Q: The target is a DUF1292 domain-containing protein from Paenibacillus: MKIDIGAAGLRHDPEEGYVGNVRFRVEGHPQEYEITLFSKKGKEWEYGLHFAAESGSEERIDEVEAFLEEDDVAFDALIQAALDAENKG

The starting design is a 69-residue minibinder: NPVDMKELFAVFKKVRKIRKKYYTPEIDDLYQRLVYLKTNADPEDEEYQELYFEAMEEAEEVIEKYENQ

A model of the two together, with the target as the first chain:
């Protein structure tokens, strides 16, 4: 499964931690996905996956979720995209 | 801060799974509200907090009702 990362953003609140939003496409899928990423201290990350715009195949989004849970490289790439989007001088 | 982001994300995942299995318009509405809350997190905003508590209370009831089915 090949992921093409698009728009990314990250907010950081000293008390609440990090909240990231990353939009991405999967090769062969017509839908765009969005993952919300949360971490209190930037080390352990929670996520929520949904369709970025129009809903699509529930079977396909379930496959994406399973892939992200099993492939640490792909999941870390999404986290890094959010982290890179935080404005750092 | 009254908003628990970790719990919000956990509840979102549970409600999404329930919505897939036991689709109703009420569960879909709850799901969409949870999508909004996680994507537009603003824990210090009073209106956000109110929406959060209403959604989380409803989610708790939905989870209790359907998770053990």

How does it sit on the target?

A: All structures and effects on binding here are computed, not measured. The binder's first helix lays Met5, Phe9 and Phe12 across the target's strands, while its Arg16, Arg19 and Lys20 form salt bridges with an acidic target helix. From the binder's second helix, Val35 and Lys38 reach the strand surface around target His50.

Q: Is binding preserved with isoleucine in place of the binder's Val35?

A: Yes, it is predicted to be essentially preserved. Both side chains rest against target His50, and the extra carbon finds no new partner. The starting design remains the best design so far.

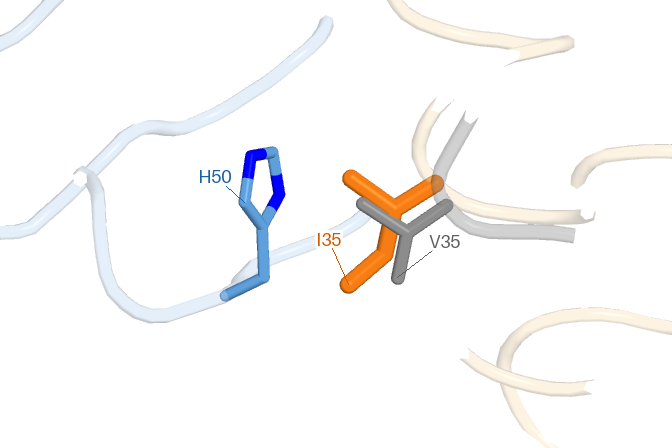
Isoleucine in place of Val35 beside target His50, with the old side chain gray, the new one orange and target residues blue. These views use one predicted model apiece and draw its polar contacts as dashes; the text follows the consensus of the predictions, so the two can differ.

Q: Tyrosine in place of Arg16: gain, loss, or wash?

A: A large predicted loss. Arginine pairs with target Glu58, Asp62 and Glu65, whereas the variant has no reliable placement on the target. A neutral ring probably cannot stand in for a positive charge amid those carboxylates.

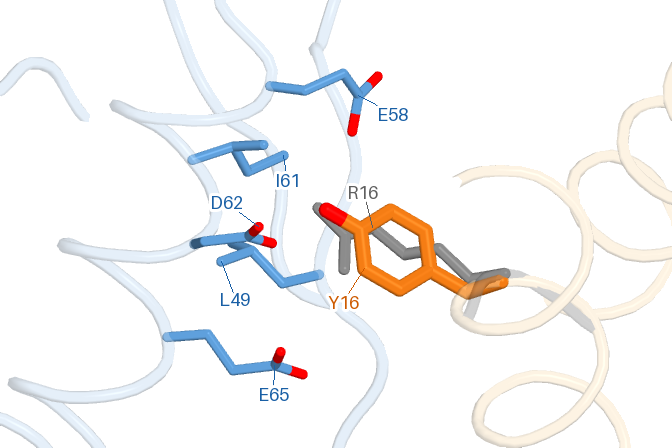
Tyrosine in place of Arg16, overlaid on the earlier pose near target Glu58, Asp62 and Glu65.

Q: Does arginine in place of Lys38 leave affinity intact?

A: No, predicted affinity drops sharply. Lysine lies against target Thr36 and Gly48, hydrogen bonding to Thr36, His50 and the Gly48 backbone. With arginine, no convincing complex emerges. Since the charge is unchanged, the broader tip may be what fits poorly.

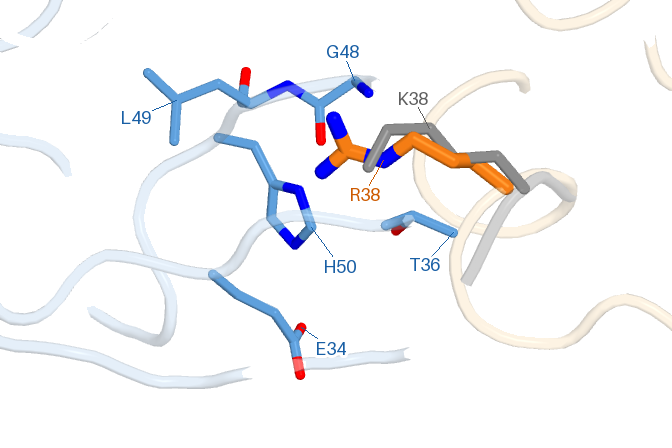
Arginine in place of Lys38, overlaid on the earlier pose near target Thr36, Gly48 and His50.

Q: Does binding hold with tyrosine in place of Val35?

A: No, it is predicted to be greatly reduced. Valine touches target His50, but the tyrosine variant cannot be positioned with confidence. Given that isoleucine is tolerated, a large ring may exceed the room available.

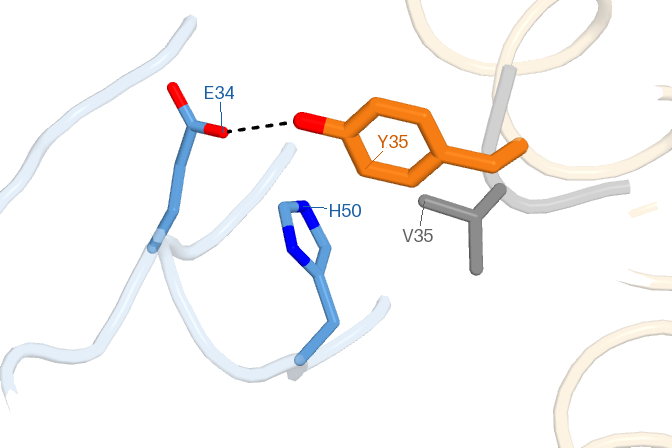
Tyrosine in place of Val35, with target Glu34 and His50.

Q: Is alanine in place of Phe9 a gain, a loss, or a wash?

A: A heavy loss, as modelled. The phenyl ring covers target Thr36, Leu37, Phe38, Glu46 and Tyr47, and without it the binding arrangement is uncertain. A methyl group presumably leaves too much of that patch uncovered.

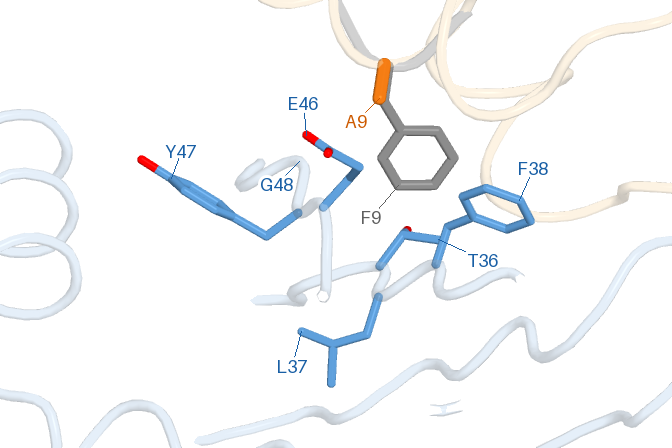
Alanine in place of Phe9, overlaid on the earlier pose near target Thr36, Phe38 and Tyr47.

Q: Is affinity intact with tyrosine in place of Phe12?

A: No, computed affinity falls steeply. Phenylalanine lies over target Gly48 and Leu49, and the variant yields no dependable pose. Glycine lets a ring come close to the strand, where an added hydroxyl may be crowded or buried without a partner.

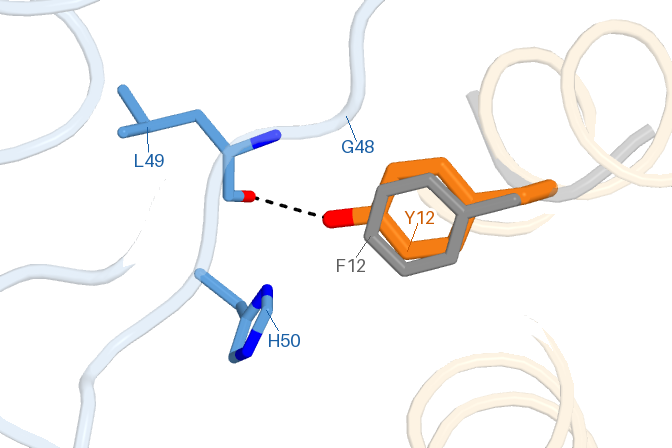
Tyrosine in place of Phe12, with target Gly48, Leu49 and His50.

Q: Is binding preserved with lysine in place of Arg19, serine in place of Lys20 and lysine in place of Thr39?

A: Preserved and improved, by prediction. Lys19 keeps the salt bridge to target Glu58, while Ser20 gives up the one to Asp62 and leans on Glu58. Lys39 retains a backbone hydrogen bond to target Asn21, packs against Asn21 and His50, and pairs with Glu34, though it also nears the target's positive Arg23.

Elsewhere, binder Lys13 and Lys17 gain salt bridges to target Glu69 and Glu65 respectively, while binder Ala41 loses touch with target Val19. Better charge pairing may explain the gain, but no single swap can be credited. All three carry forward in the best design so far.

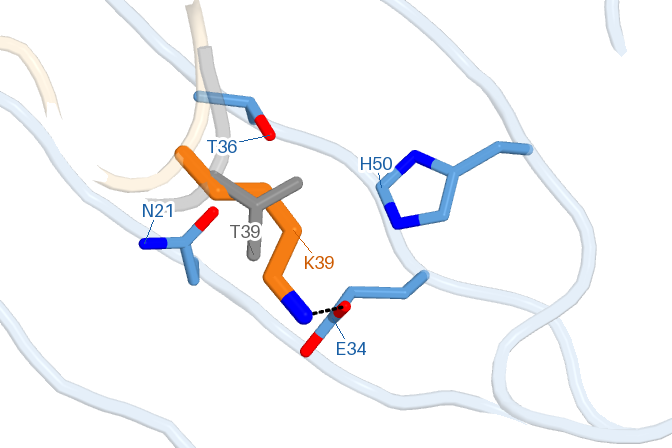
Lysine in place of Thr39, with target Asn21, Glu34 and His50.

Q: On that design, tryptophan in place of Lys13, histidine in place of Val35 and tryptophan in place of Asn40: gain, loss, or wash?

A: A large computed loss. Beforehand, Lys13 meets target Tyr47 and Glu69, Val35 meets target His50, and Asn40 only grazes target Arg11. Afterward there is no trustworthy placement. Added bulk or the lost charge could be responsible.

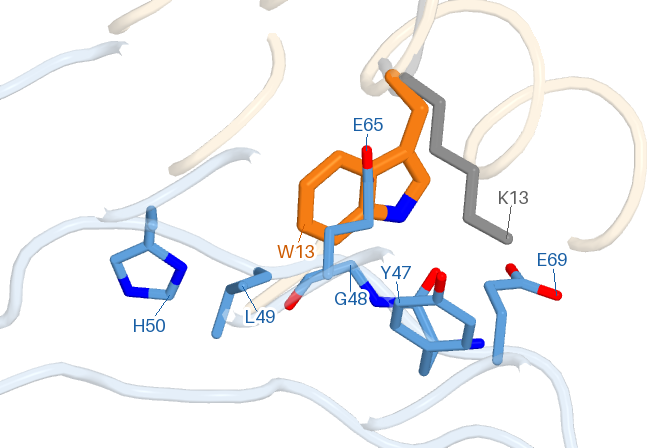
Tryptophan in place of Lys13, overlaid on the earlier pose near target Tyr47, Glu65 and Glu69.

Q: Do valine in place of Phe9, methionine in place of Tyr31 and arginine in place of Lys39 leave affinity intact?

A: No, expected affinity drops a long way, and the complex is poorly defined. Tyr31 only brushes target His50 and Phe51, while Lys39 pairs with target Glu34. Shrinking Phe9 is a natural suspect given the alanine result, but this round does not isolate it.

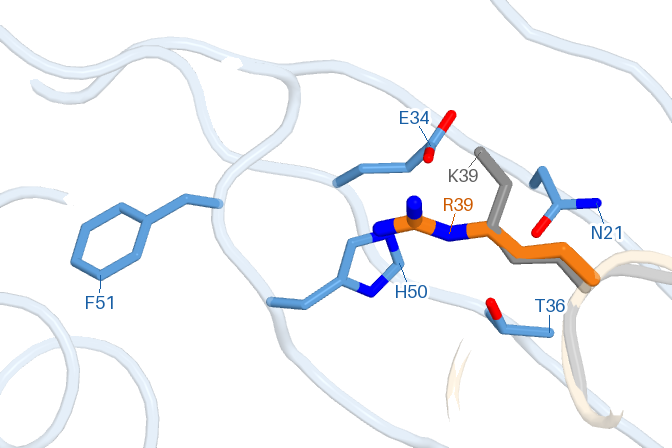
Arginine in place of Lys39, overlaid on the earlier pose near target Asn21, Glu34 and His50.

Q: Is binding preserved with arginine in place of Lys13?

A: Yes, and predicted to improve. Arginine still lies against target Tyr47, adds a hydrogen bond to its backbone, and forms a salt bridge with Glu46 instead of Glu69. Its guanidinium group can donate hydrogen bonds in several directions, which may suit this strand. Although binder Lys39 stops packing against target Asn21, Arg13 joins the best design so far.

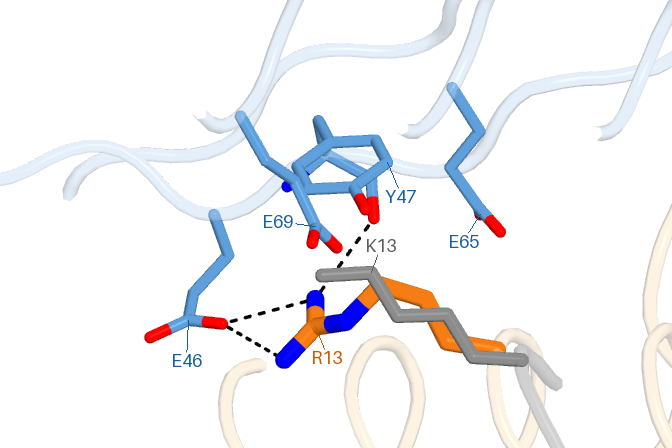
Arginine in place of Lys13, with target Glu46, Tyr47 and Glu69.

Q: Gain, loss, or wash for isoleucine in place of Lys6, tyrosine in place of Lys19 and leucine in place of Lys39?

A: A major predicted loss. Lys6 rests on target Glu46, and Lys19 and Lys39 pair with target Glu58 and Glu34. The variant finds no clear seat, plausibly because it sheds positive charge facing an acidic surface.

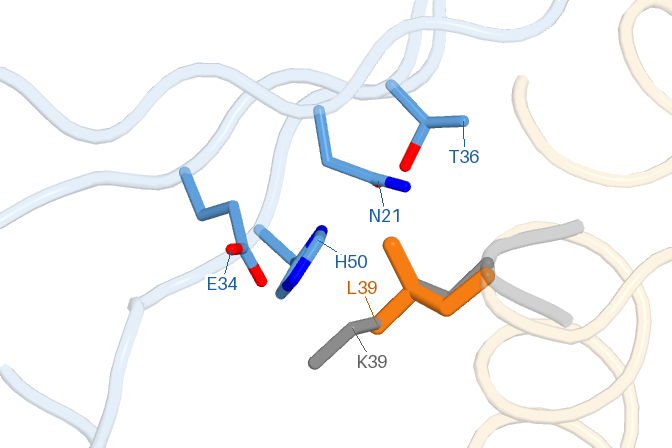
Leucine in place of Lys39, overlaid on the earlier pose near target Asn21, Glu34 and His50.

Q: Does affinity stay intact with valine in place of Met5, histidine in place of Arg16 and histidine in place of Ser20?

A: No, modelled affinity is far lower, with no reliable pose. Met5 normally contacts target Phe38, and Ser20 target Glu58. Histidine is mostly neutral, so losing Arg16's salt bridges is a likely contributor, though the other swaps may matter too.

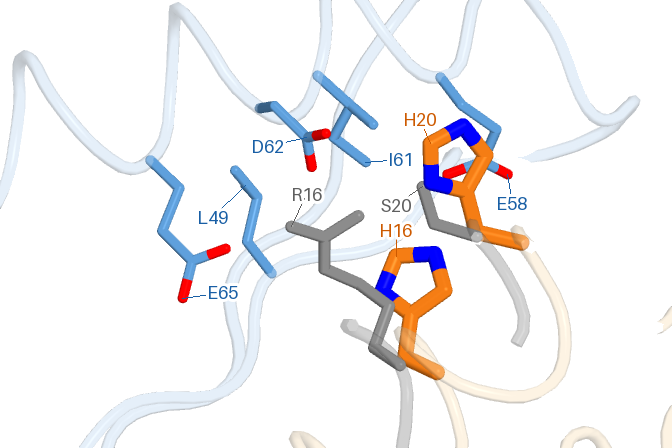
Histidines in place of Arg16 and Ser20, with target Glu58, Asp62 and Glu65.

Q: Is binding retained with phenylalanine in place of Asn1, isoleucine in place of Met5 and phenylalanine in place of Lys39?

A: No, it is predicted to be much weaker. Asn1 hardly reaches target Glu16, Met5 sits on target Phe38, and Lys39 bridges to target Glu34. Phenylalanine cannot make that bridge, but with the variant's placement unresolved, the cause stays open.

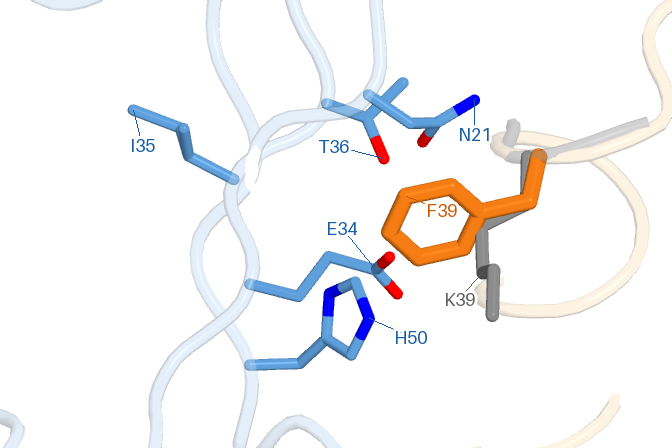
Phenylalanine in place of Lys39, overlaid on the earlier pose near target Glu34, Thr36 and His50.

Q: Methionine in place of Lys38: gain, loss, or wash?

A: A predicted gain. Methionine gives up the hydrogen bonds to target Thr36 and His50 but stays against Thr36 and Gly48. Binder Tyr31 now settles onto target His50 and hydrogen bonds to the backbone of target Phe51. Taken with the arginine result, this suggests a site suited to a slim, flexible chain, where methionine avoids the cost of burying a charge. Met38 is carried forward.

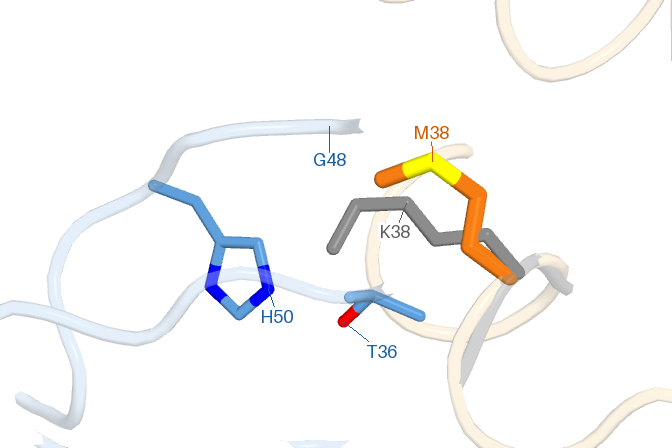
Methionine in place of Lys38, with target Thr36, Gly48 and His50.

Q: Does tyrosine in place of Lys6 leave affinity intact?

A: Yes, predicted affinity is about the same. Tyrosine keeps the contact with target Glu46, reaches Phe38 and Lys40, and hydrogen bonds to the Lys40 backbone. The contacts do not explain why this brings no benefit. Lys6 stays.

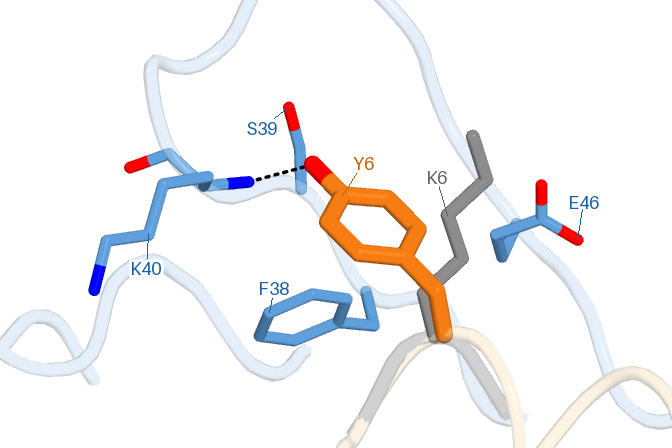
Tyrosine in place of Lys6, with target Phe38, Lys40 and Glu46.

Q: Is binding preserved with isoleucine in place of Phe12?

A: No, computed binding is greatly reduced. Where the ring covers target Gly48 and Leu49, isoleucine makes no consistent contact. Binder Arg13 also loses its bridge to target Glu46 and its packing against Tyr47, picking up Glu65 instead. Alongside the tyrosine result, this points to a need for a flat, wholly nonpolar ring.

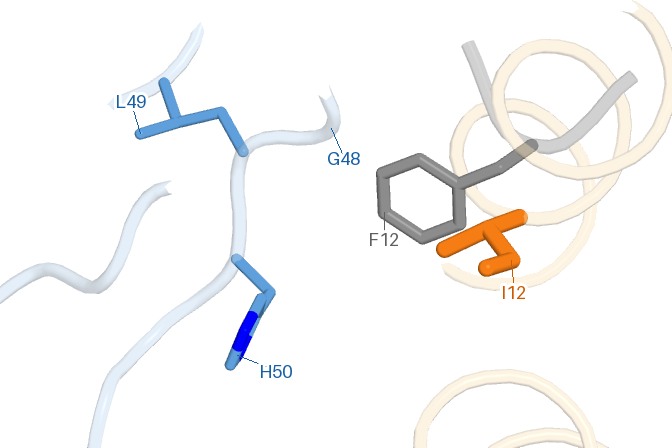
Isoleucine in place of Phe12, with target Gly48, Leu49 and His50.

Q: Glutamine in place of Lys6, histidine in place of Ser20 and tyrosine in place of Met38: gain, loss, or wash?

A: A large loss in the predictions. Gln6 still touches target Glu46, and His20, like serine in this design, contacts target Glu58 and Asp62. Tyr38 adds packing and a hydrogen bond to target His50, while binder Tyr31 loses its hold on target His50 and Phe51. The new ring may displace Tyr31, though the swaps' effects cannot be separated.

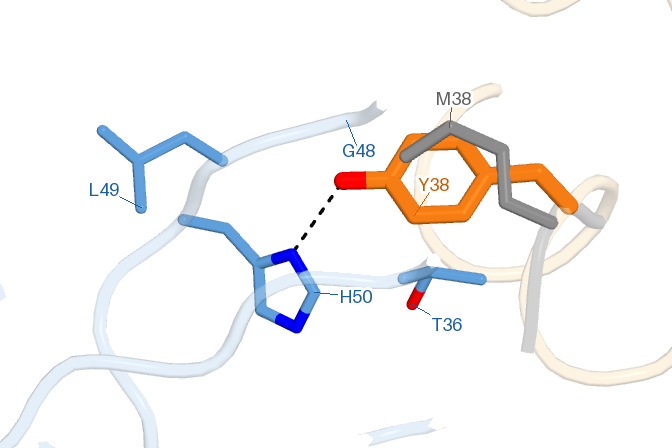
Tyrosine in place of Met38, with target Thr36, Gly48 and His50.

Q: Which design comes out best overall?

A: The one with Arg13, Lys19, Ser20, Met38 and Lys39, predicted to bind far better than the start and with a confidently modelled interface: NPVDMKELFAVFRKVRKIKSKYYTPEIDDLYQRLVYLMKNADPEDEEYQELYFEAMEEAEEVIEKYENQ

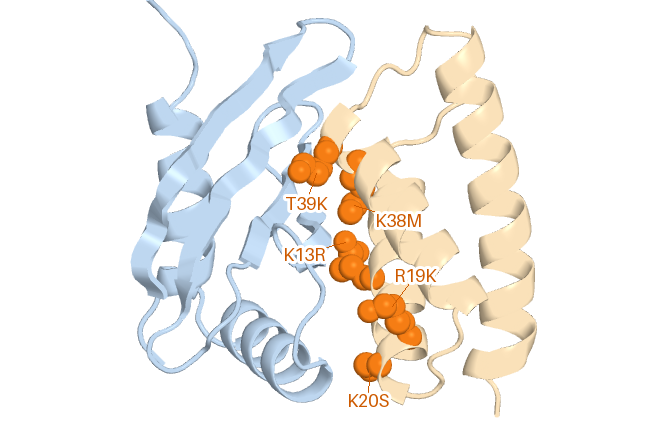
The final complex, with the target pale blue, the binder pale orange and side chains that differ from the start as orange spheres.

Q: What does this target want from a binder?

A: The predictions favor nonpolar cover for its strands and positive charge for its acidic residues. The binder's Phe9 and Phe12 supply the central rings, with slender Met38 over target Thr36 and Gly48, and valine or isoleucine at binder position 35. Binder Arg16 engages the acidic helix, supported by Lys17 and Lys19, while Arg13 ties into target Glu46 and Tyr47. Binder Lys39 reaches target Glu34, though its benefit appears only alongside other swaps.

On the binder, the predictions argue against shrinking either phenylalanine, adding a hydroxyl at 12, removing the charge at 16, or putting tyrosine at 35 or arginine at 38. Combinations that trade interface lysines for hydrophobic side chains also fare poorly, and extra contacts alone, as with tyrosine at 6, need not improve predicted binding.